A nanobody against the post-transcriptional regulator ComN

The target, ComN from Bacillaceae (possibly a single domain of the protein): MNSQLISEWKPQLGRVIDSKVNELIYLGYNEATSERVWQCLLKKVWKKDGAMPLHQIVEDILHLKPHIFMSYMTQLAYQSDDLEGAIAGVLSD

The starting nanobody: QVQLQESGGGLVQPGGSLRLSCAASGDLDGYIAIGWYRQAPGHQRELVAVKRFLREIKYTESVKGRFTISRDNARKMVYLQMNSLKPEDTAVYYCNAIELSDDTDDDEIEQYWGQGTQVTVSS

Computed backbone of the complex, before any changes:
């Protein structure tokens, strides 16, 4: 019913996000943090900062599947490794 | 739209110390890499120190043991502690951050730079 931009809801979502982080850590995803969960949702689930009601955002956070989060983390790790050669010198555009 | 703002540069004598600060607009855990680069007149921009996701901090050889990168996640700050400064360290120092692109059709990254802060080491 009441819709705001996803980013505008974030200050109210701390406990829900922390609950997802704790779940992921329990399942063995030890690199989970609140910001990484949030970024995973932004980049893999929502894709845009659009208007949504709070209950839908809460559902999306709670339903974030571990394999989606792991895929996101794998992409971060791949990009980190891909920088190895460039970081030996000057990073360019 | 990450924004980076450096501060803490200045004029210092050889052997002196400075601490550079970089204020980031986003939470630091979201970056693939964050670090410091420098550029002296007539030279290419070169790495000083970088922390990559899941990798050890990397320093260019000429600053190892003298410079230390650190961060304060709560304040979204990245620091470069520079000790035992030498005239060769004279340069504009830039904060740099790398994250996954919002346009994720492939494995793209986005790179952000601050405007730089001047460090001058002379007697």
């Amino acid at each position: 019913m009441n819709s705001q931009l996803i980013s505008e809801w974030k200050p109210q979502l701390g406990r829900v996000i922390d609950s997802k982080v704790n779940e992921l850590i329990y399942l063995g995803y030890n690199e989970a943090t609140s910001e990484r969960v949030w970024q995973c949702l932004l980049k893999k689930v929502w894709k845009k900062d659009g208007a949504m009601p709070l209950h839908q955002i809460v559902e999306d956070i709670l339903h974030l599947k571990p394999h989606i989060f792991m895929s996101y983390m794998t992409q971060l790790a791949y990009q980190s490794d891909d920088l190895e050669g460039a970081i030996a010198g000057v990073l360019s555009d | 739209q990450v924004q980076l703002q450096e501060s803490g540069g200045g004029l210092v004598q050889p052997g002196g110390s400075l601490r550079l600060s970089c204020a980031a607009s986003g939470d630091l855990d979201g970056y693939i890499a964050i670090g410091w680069y420098r550029q002296a007149p007539g030279h290419q921009r070169e790495l000083v120190a970088v922390k990559r996701f899941l990798r050890e901090i990397k320093y260019t050889e000429s600053v190892k043991g003298r410079f230390t990168i650190s961060r304060d996640n709560a304040r979204k700050m990245v620091y470069l502690q520079m000790n035992s400064l030498k005239p060769e360290d004279t340069a504009v120092y830039y904060c740099n951050a790398i994250e996954l692109s919002d346009d994720t059709d492939d494995d793209e990254i986005e790179q952000y730079w601050g405007q730089g802060t001047q460090v001058t080491v002379s007697s």

The site was mainly helical. It combined the target's hydrophobic Met73, Leu76, Ala77, Leu83, Ile87 and Leu91 with charged residues including Glu35, Arg36, Lys43, Asp81 and Glu84. All three CDRs and part of the framework met it. Numbering is sequential along each chain, with no antibody scheme. Every structure and effect reported here was computed, not measured. Each round was built on and compared with the working design, the best so far.

Round 1. F53V and L54G shortened two CDR2 side chains. Phe53 had rested against the target's Arg36, Met73, Leu76 and Ala77, with a backbone hydrogen bond to Ser80, while Leu54 had touched target Glu31. The pair was predicted to be strongly deleterious. No reliable complex emerged, perhaps because too much packing surface was removed at once.

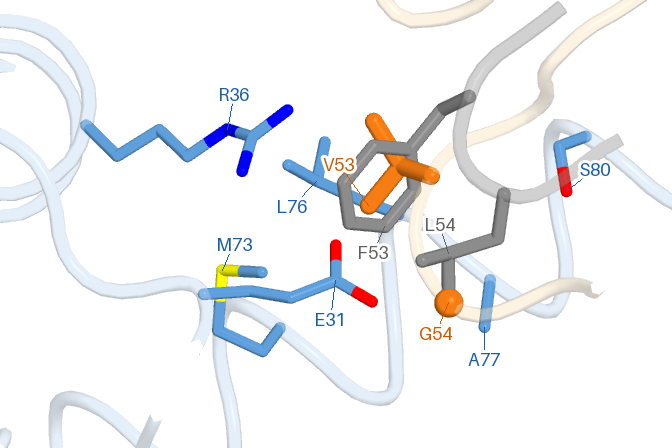
F53V and L54G near target Glu31, Arg36, Met73 and Leu76, with old side chains gray, new ones orange and target residues blue. In every panel, a dashed line is a polar contact in that particular model; the text goes by what most predictions agree on, which may be fewer bonds.

Round 2. F53Y added a hydroxyl to the same ring, and L100I replaced a CDR3 leucine that lay against the target's Lys43, Tyr72, Gln75 and Leu76. This variant was predicted to bind far more weakly, and its placement was uncertain. Either a polar group in a largely nonpolar patch or the altered branching at 100 could have been responsible.

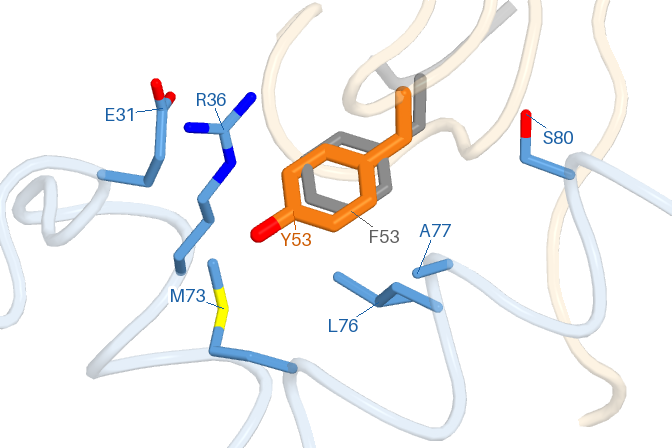
F53Y among target Arg36, Met73, Leu76 and Ala77.

Round 3. F53S and L100I came with I98V, which trimmed a CDR3 residue touching the target's Leu83 and Leu91. The prediction was severely damaging, with no dependable pose. Lost hydrophobic surface was a plausible cause, though the three edits could not be separated.

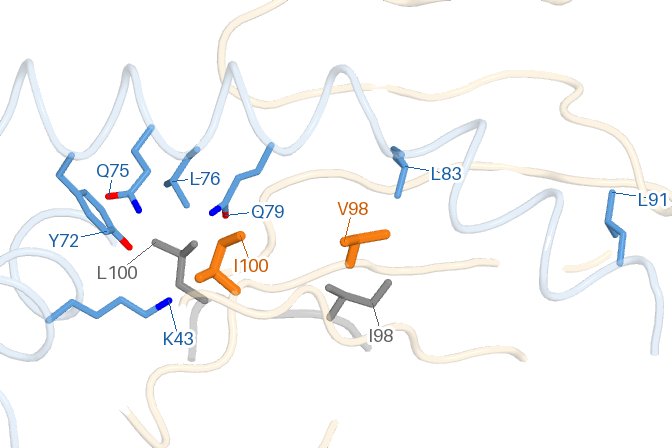
L100I and I98V beside target Tyr72, Leu76, Leu83 and Leu91.

Round 4. D27E, R52K and F53W each kept the residue's chemical class. Asp27 in CDR1 had sat near the like-charged target Glu35. Arg52 in CDR2 had formed a salt bridge with target Glu84, hydrogen-bonded to the Ser80 backbone and touched Ile87. Together the edits were predicted to be highly deleterious. Tryptophan may have been too large for the Phe53 site, but there was no trustworthy structure to confirm it.

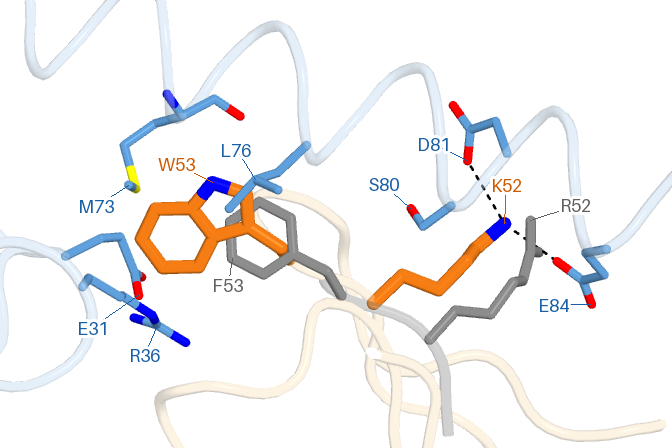
F53W and R52K near target Arg36, Leu76, Ser80 and Glu84.

Round 5. T104K put a positive charge in CDR3, where threonine had only grazed the target's Lys43 and Lys47. It was predicted to be neutral and was not retained. The new lysine made no consistent contact, which probably spared it any repulsion.

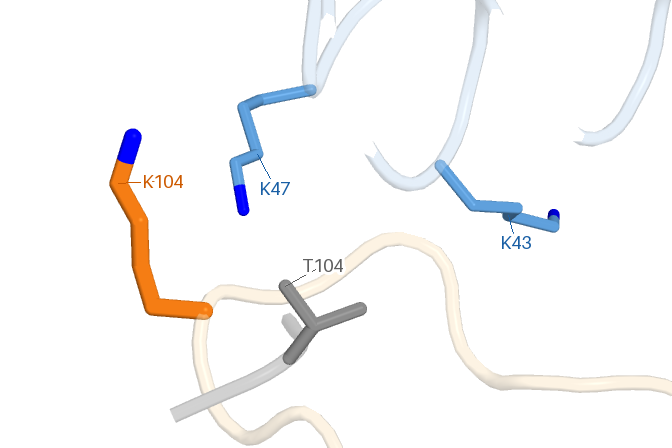
T104K beside target Lys43 and Lys47.

Round 6. N96L and I109T changed both ends of CDR3, where Asn96 had brushed target Leu91 and Ile109 had leaned on target Gln79. Weaker binding was predicted. The complex could not be placed with confidence, leaving the cause open.

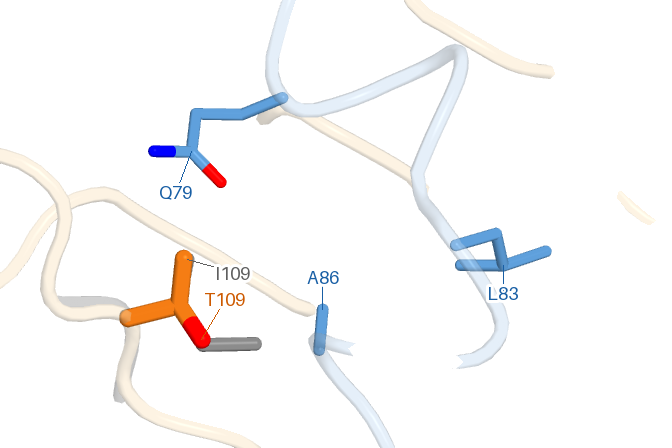
I109T near target Gln79, Leu83 and Ala86.

Round 7. D29S joined R52K and F53V, both seen in earlier combinations. Asp29 in CDR1 had touched target Glu35 and made a backbone hydrogen bond to Arg36. The trio was predicted to be tolerated, without gain, and the working design stayed unchanged. In a shifted pose, Ser29 bonded through the backbone to target Thr33, Lys52 kept the Glu84 salt bridge, and Val53 still reached Leu76 and Ala77. New links from binder Tyr31 to target Arg36 and binder Lys51 to target Glu31 may have compensated. An aromatic ring at 53 was evidently not indispensable.

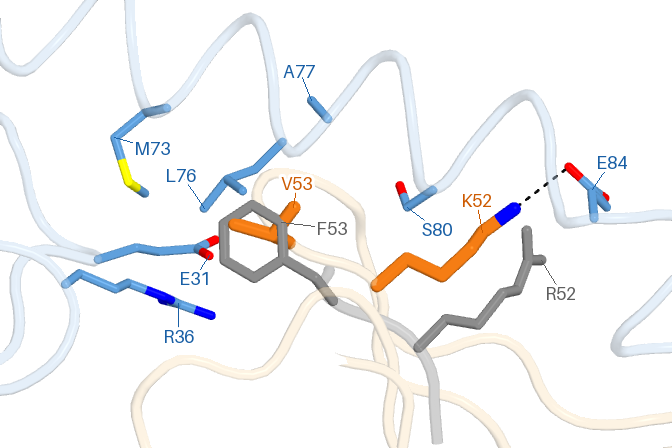
F53V and R52K near target Leu76, Ala77, Ser80 and Glu84.

Round 8. G30L, F53T and D107S touched all three CDRs. Gly30 had barely reached target Glu35, while Asp107 had hydrogen-bonded to target Gln75 and, through the backbone, to Gln79. The set was predicted to be very damaging and gave no credible pose. Threonine is shaped much like valine, so its polarity or the companion edits seemed likelier causes than size alone.

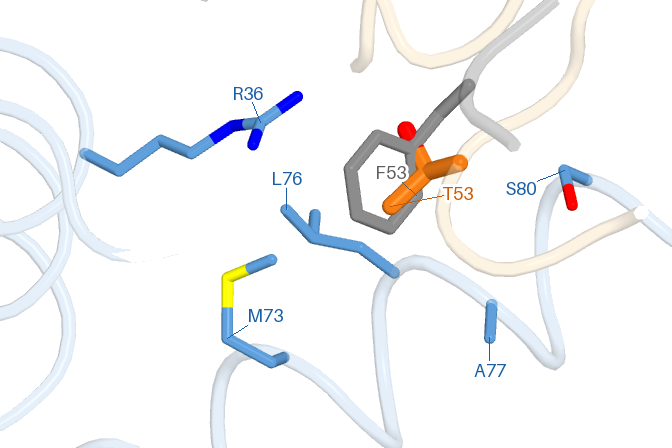
F53T among target Arg36, Met73, Leu76 and Ala77.

Round 9. A33L enlarged a CDR1 residue that had only just reached the target's Leu83. The variant was predicted to bind more tightly and became the working design. Leu33 packed against target Leu83 and Glu84, apparently filling space that alanine had left empty. The pose also shifted: binder Asp29 gained a salt bridge to target Arg36, and binder Ile32 traded packing on Gln79 and Ser80 for packing on Leu83 and a backbone bond to Ser80.

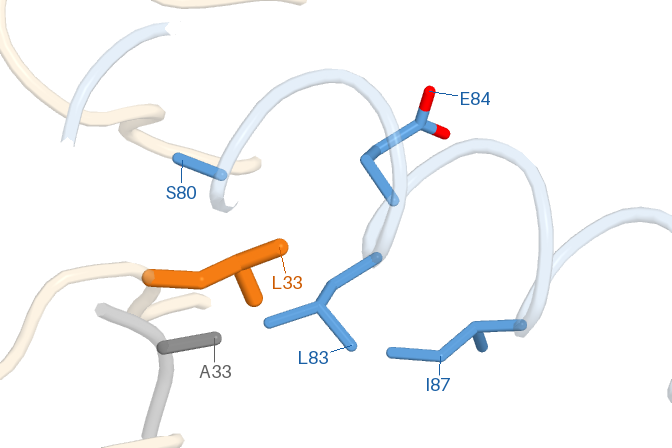
A33L beside target Ser80, Leu83, Glu84 and Ile87.

Round 10. L33T replaced that leucine, and R52T replaced an arginine that now paired with target Asp81 and lay against Glu84. A large loss of binding was predicted, with no reliable pose. Two short polar side chains probably could supply neither the packing nor the charge pairing.

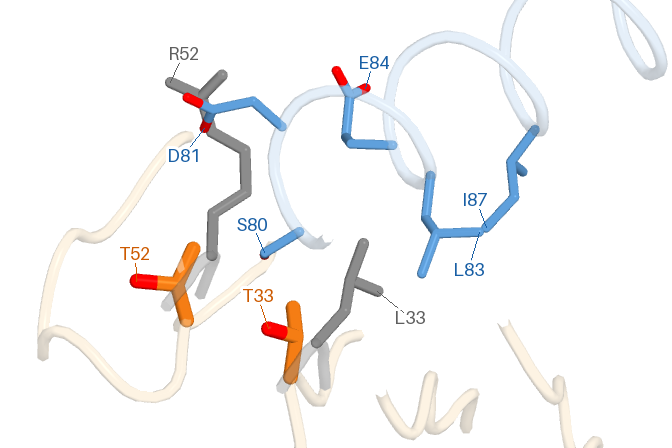
L33T and R52T, overlaid on the earlier design's pose, near target Asp81, Leu83 and Glu84.

Round 11. T104I, D105P and I109P all fell in CDR3. Thr104 by then lay against the target's Leu42, Lys47 and Lys48 and hydrogen-bonded to the backbone of Lys48 and Asp49. Asp105 skimmed the two lysines, and Ile109 touched target Leu83. The combination was predicted to be beneficial and was carried forward. Ile104 and Pro105 made only glancing contacts, Pro109 kept Leu83, and binder Ile32, Val50 and Gln111 gained packing on target Gln79, Glu84 and Ile87, respectively. The prolines may have stiffened the loop in a useful shape, though neither was tested alone.

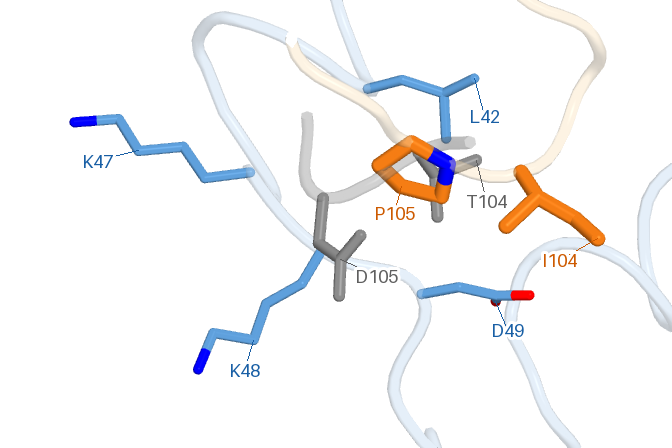
T104I and D105P near target Leu42, Lys47, Lys48 and Asp49, with the old binder overlaid on the new pose.

Round 12. R52H and R55Y replaced the two CDR2 arginines paired with target Asp81, while P109F replaced the proline on target Leu83. This was predicted to be strongly deleterious, and no convincing complex formed. Losing both positive charges opposite an acidic patch was one likely reason, and a bulky ring at 109 another.

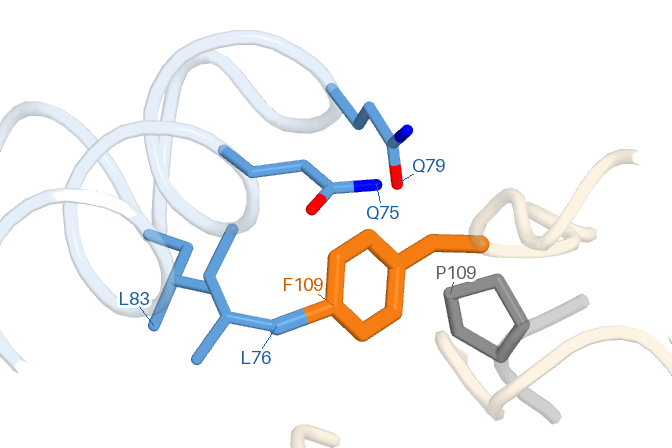
P109F near target Gln75, Leu76, Gln79 and Leu83.

Round 13. D102I swapped a CDR3 acid in marginal contact with target Gln39 for a hydrophobic residue. The edit was predicted to be damaging. Ile102 merely brushed target Glu35, Gln39 and Leu42. The contacts did not explain the loss, though an exposed position may simply have suited aspartate better.

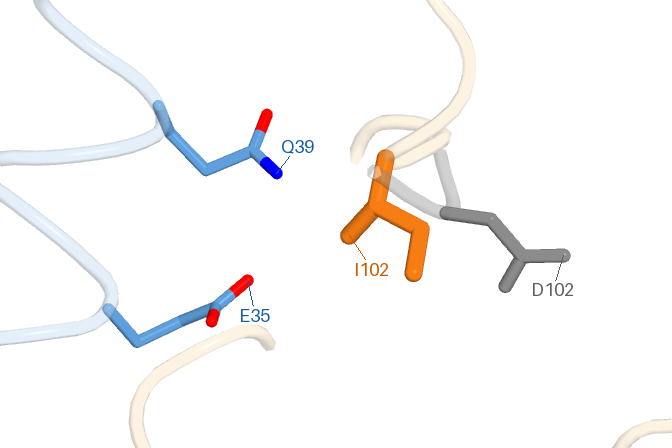
D102I beside target Glu35 and Gln39.

Round 14. I104T restored the original threonine where isoleucine lightly touched target Asp49. The reversion was predicted to bind more weakly. Thr104 only grazed target Leu42 and Lys43, without its earlier hydrogen bonds. Binder Pro105 gained a backbone bond to Lys43, but binder Val50 lost target Glu84. Isoleucine thus contributed in the proline-containing loop, perhaps by influencing how it sat.

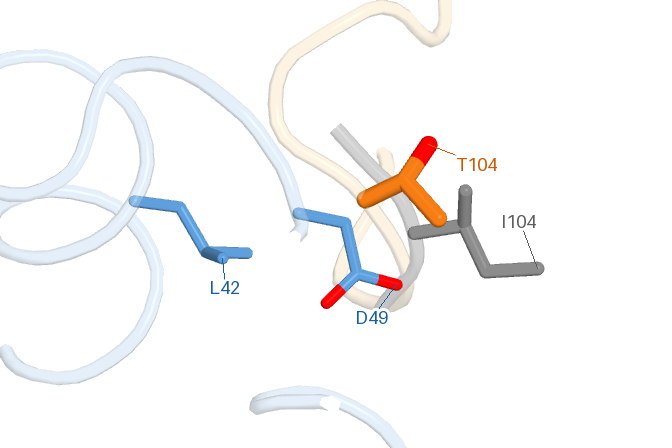
I104T near target Leu42 and Asp49.

Round 15. L100S and S101R altered neighbors in CDR3. Leu100 had packed against target Gln39 and Leu76, and Ser101 had made a backbone hydrogen bond to Gln39. The pair was predicted to be severely deleterious. Ser100 hydrogen-bonded to target Lys43, and Arg101 lay against Gln79 with a backbone bond to it. These polar contacts apparently could not replace the leucine's packing, although the arginine may have carried its own cost.

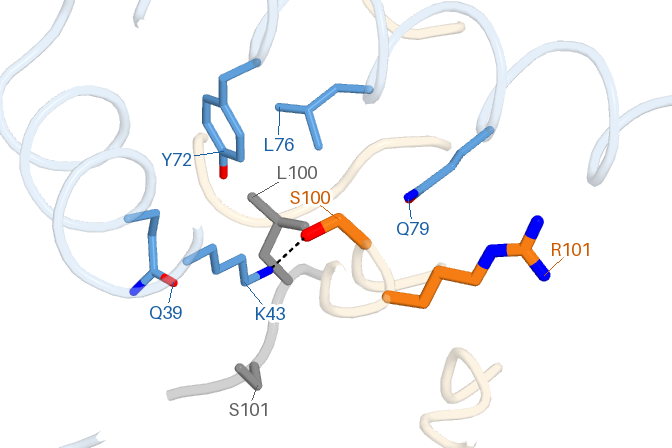
L100S and S101R among target Gln39, Lys43, Leu76 and Gln79.

Round 16. D29T replaced the aspartate that touched target Thr33 and formed a salt bridge with Arg36. Binding was predicted to weaken. Thr29 kept the Thr33 contact but lost the salt bridge, the probable cause. Serine had been tolerated here in round 7, but in combination and before that bridge existed.

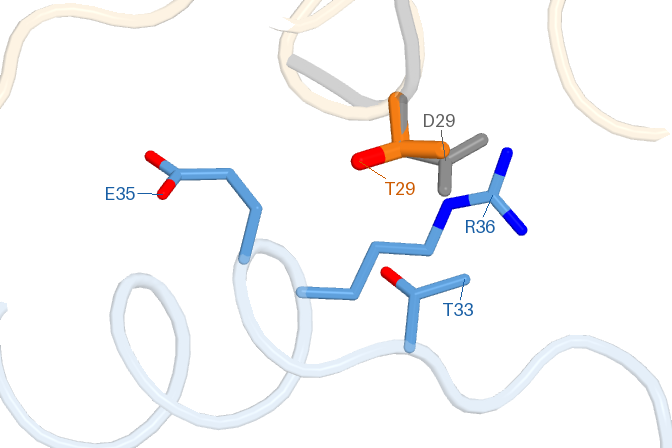
D29T beside target Thr33, Glu35 and Arg36.

Round 17. R52N and P109N put asparagines in place of the arginine on target Asp81 and Glu84 and the proline on target Leu83. The result was predicted to be highly damaging, with the pose unresolved. As in rounds 10 and 12, position 52 had lost its positive charge, a suggestive pattern although other edits always accompanied it.

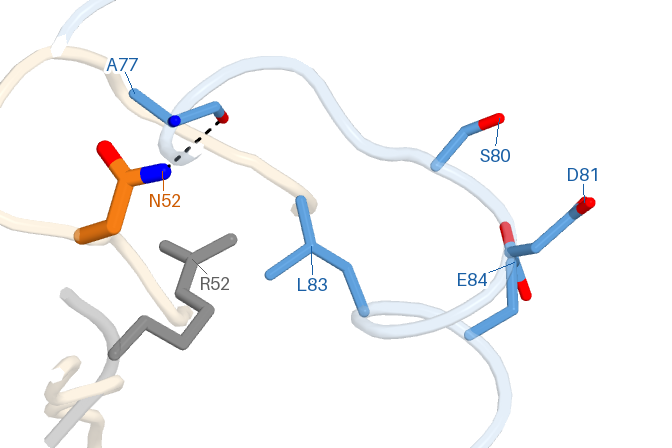
R52N near target Ser80, Asp81 and Glu84.

Round 18. G30N added a side chain where glycine had scarcely met target Glu35, and E99R reversed the charge of a CDR3 residue with no regular target contact. The pair was predicted to be advantageous and was kept. Asn30 hydrogen-bonded to Glu35, while Arg99 still found no steady partner. Binder Asp29 gained a hydrogen bond to target Thr33 and Pro109 reached Gln79, although framework Gln44 lost target Ser92. The Asn30 bond was the most visible explanation, but a longer-range charge effect from Arg99 remained possible.

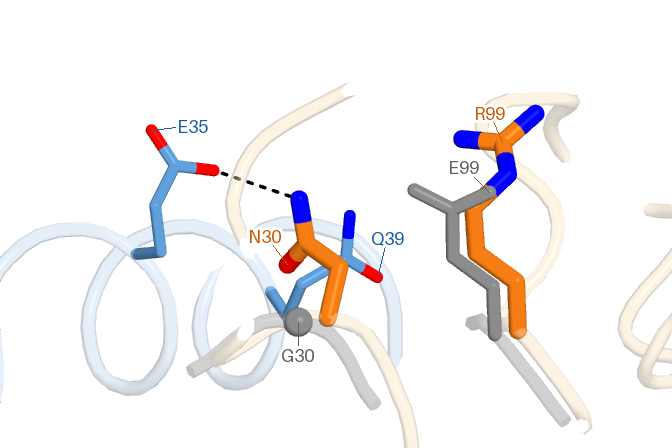
G30N and E99R near target Glu35 and Gln39.

The best design overall came from round 18 and carried G30N, A33L, E99R, T104I, D105P and I109P. It was predicted to bind far more tightly than the starting nanobody, with a confidently modelled interface.

Its sequence: QVQLQESGGGLVQPGGSLRLSCAASGDLDNYILIGWYRQAPGHQRELVAVKRFLREIKYTESVKGRFTISRDNARKMVYLQMNSLKPEDTAVYYCNAIRLSDDIPDDEPEQYWGQGTQVTVSS

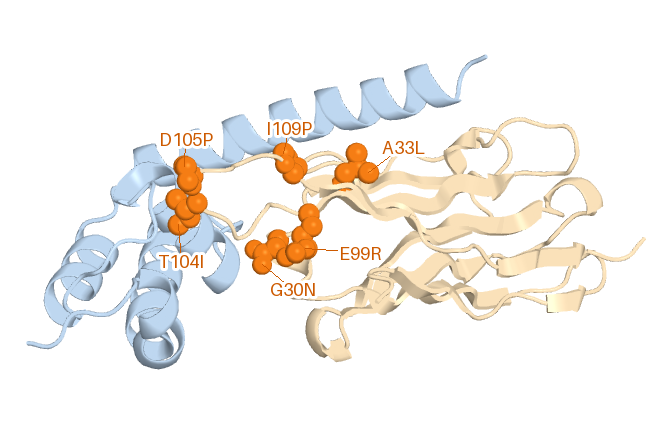
The whole final complex, with the target pale blue, the binder pale orange and side chains that differ from the start as orange spheres.

The predictions favored a hydrophobic core across the target's Met73 to Leu91 stretch. Binder Phe53 and Leu54 covered Met73 and Ala77, Ile32 and Leu100 joined Phe53 on Leu76, Ile98 and Pro109 met Leu83, and framework Tyr37 lay on Ile87 and Leu91. Single edits supported leucine over alanine at binder position 33 and, in the proline-containing loop, isoleucine over threonine at 104, which finally rested against target Leu42 and Lys47 to Asp49.

Around that core, the predictions favored complementary polar groups: positive side chains at binder positions 52, 55 and 58 facing target Asp81 and Glu84, aspartate at 29 facing Arg36, and probably a hydrogen-bond donor at 30 facing Glu35. They disfavored threonine at 29 and isoleucine at 102. On the less certain evidence of combined edits, they also argued against removing the charge at 52, putting small polar residues at 33 or 100, and replacing Phe53, where only valine was tolerated, and only in one combination.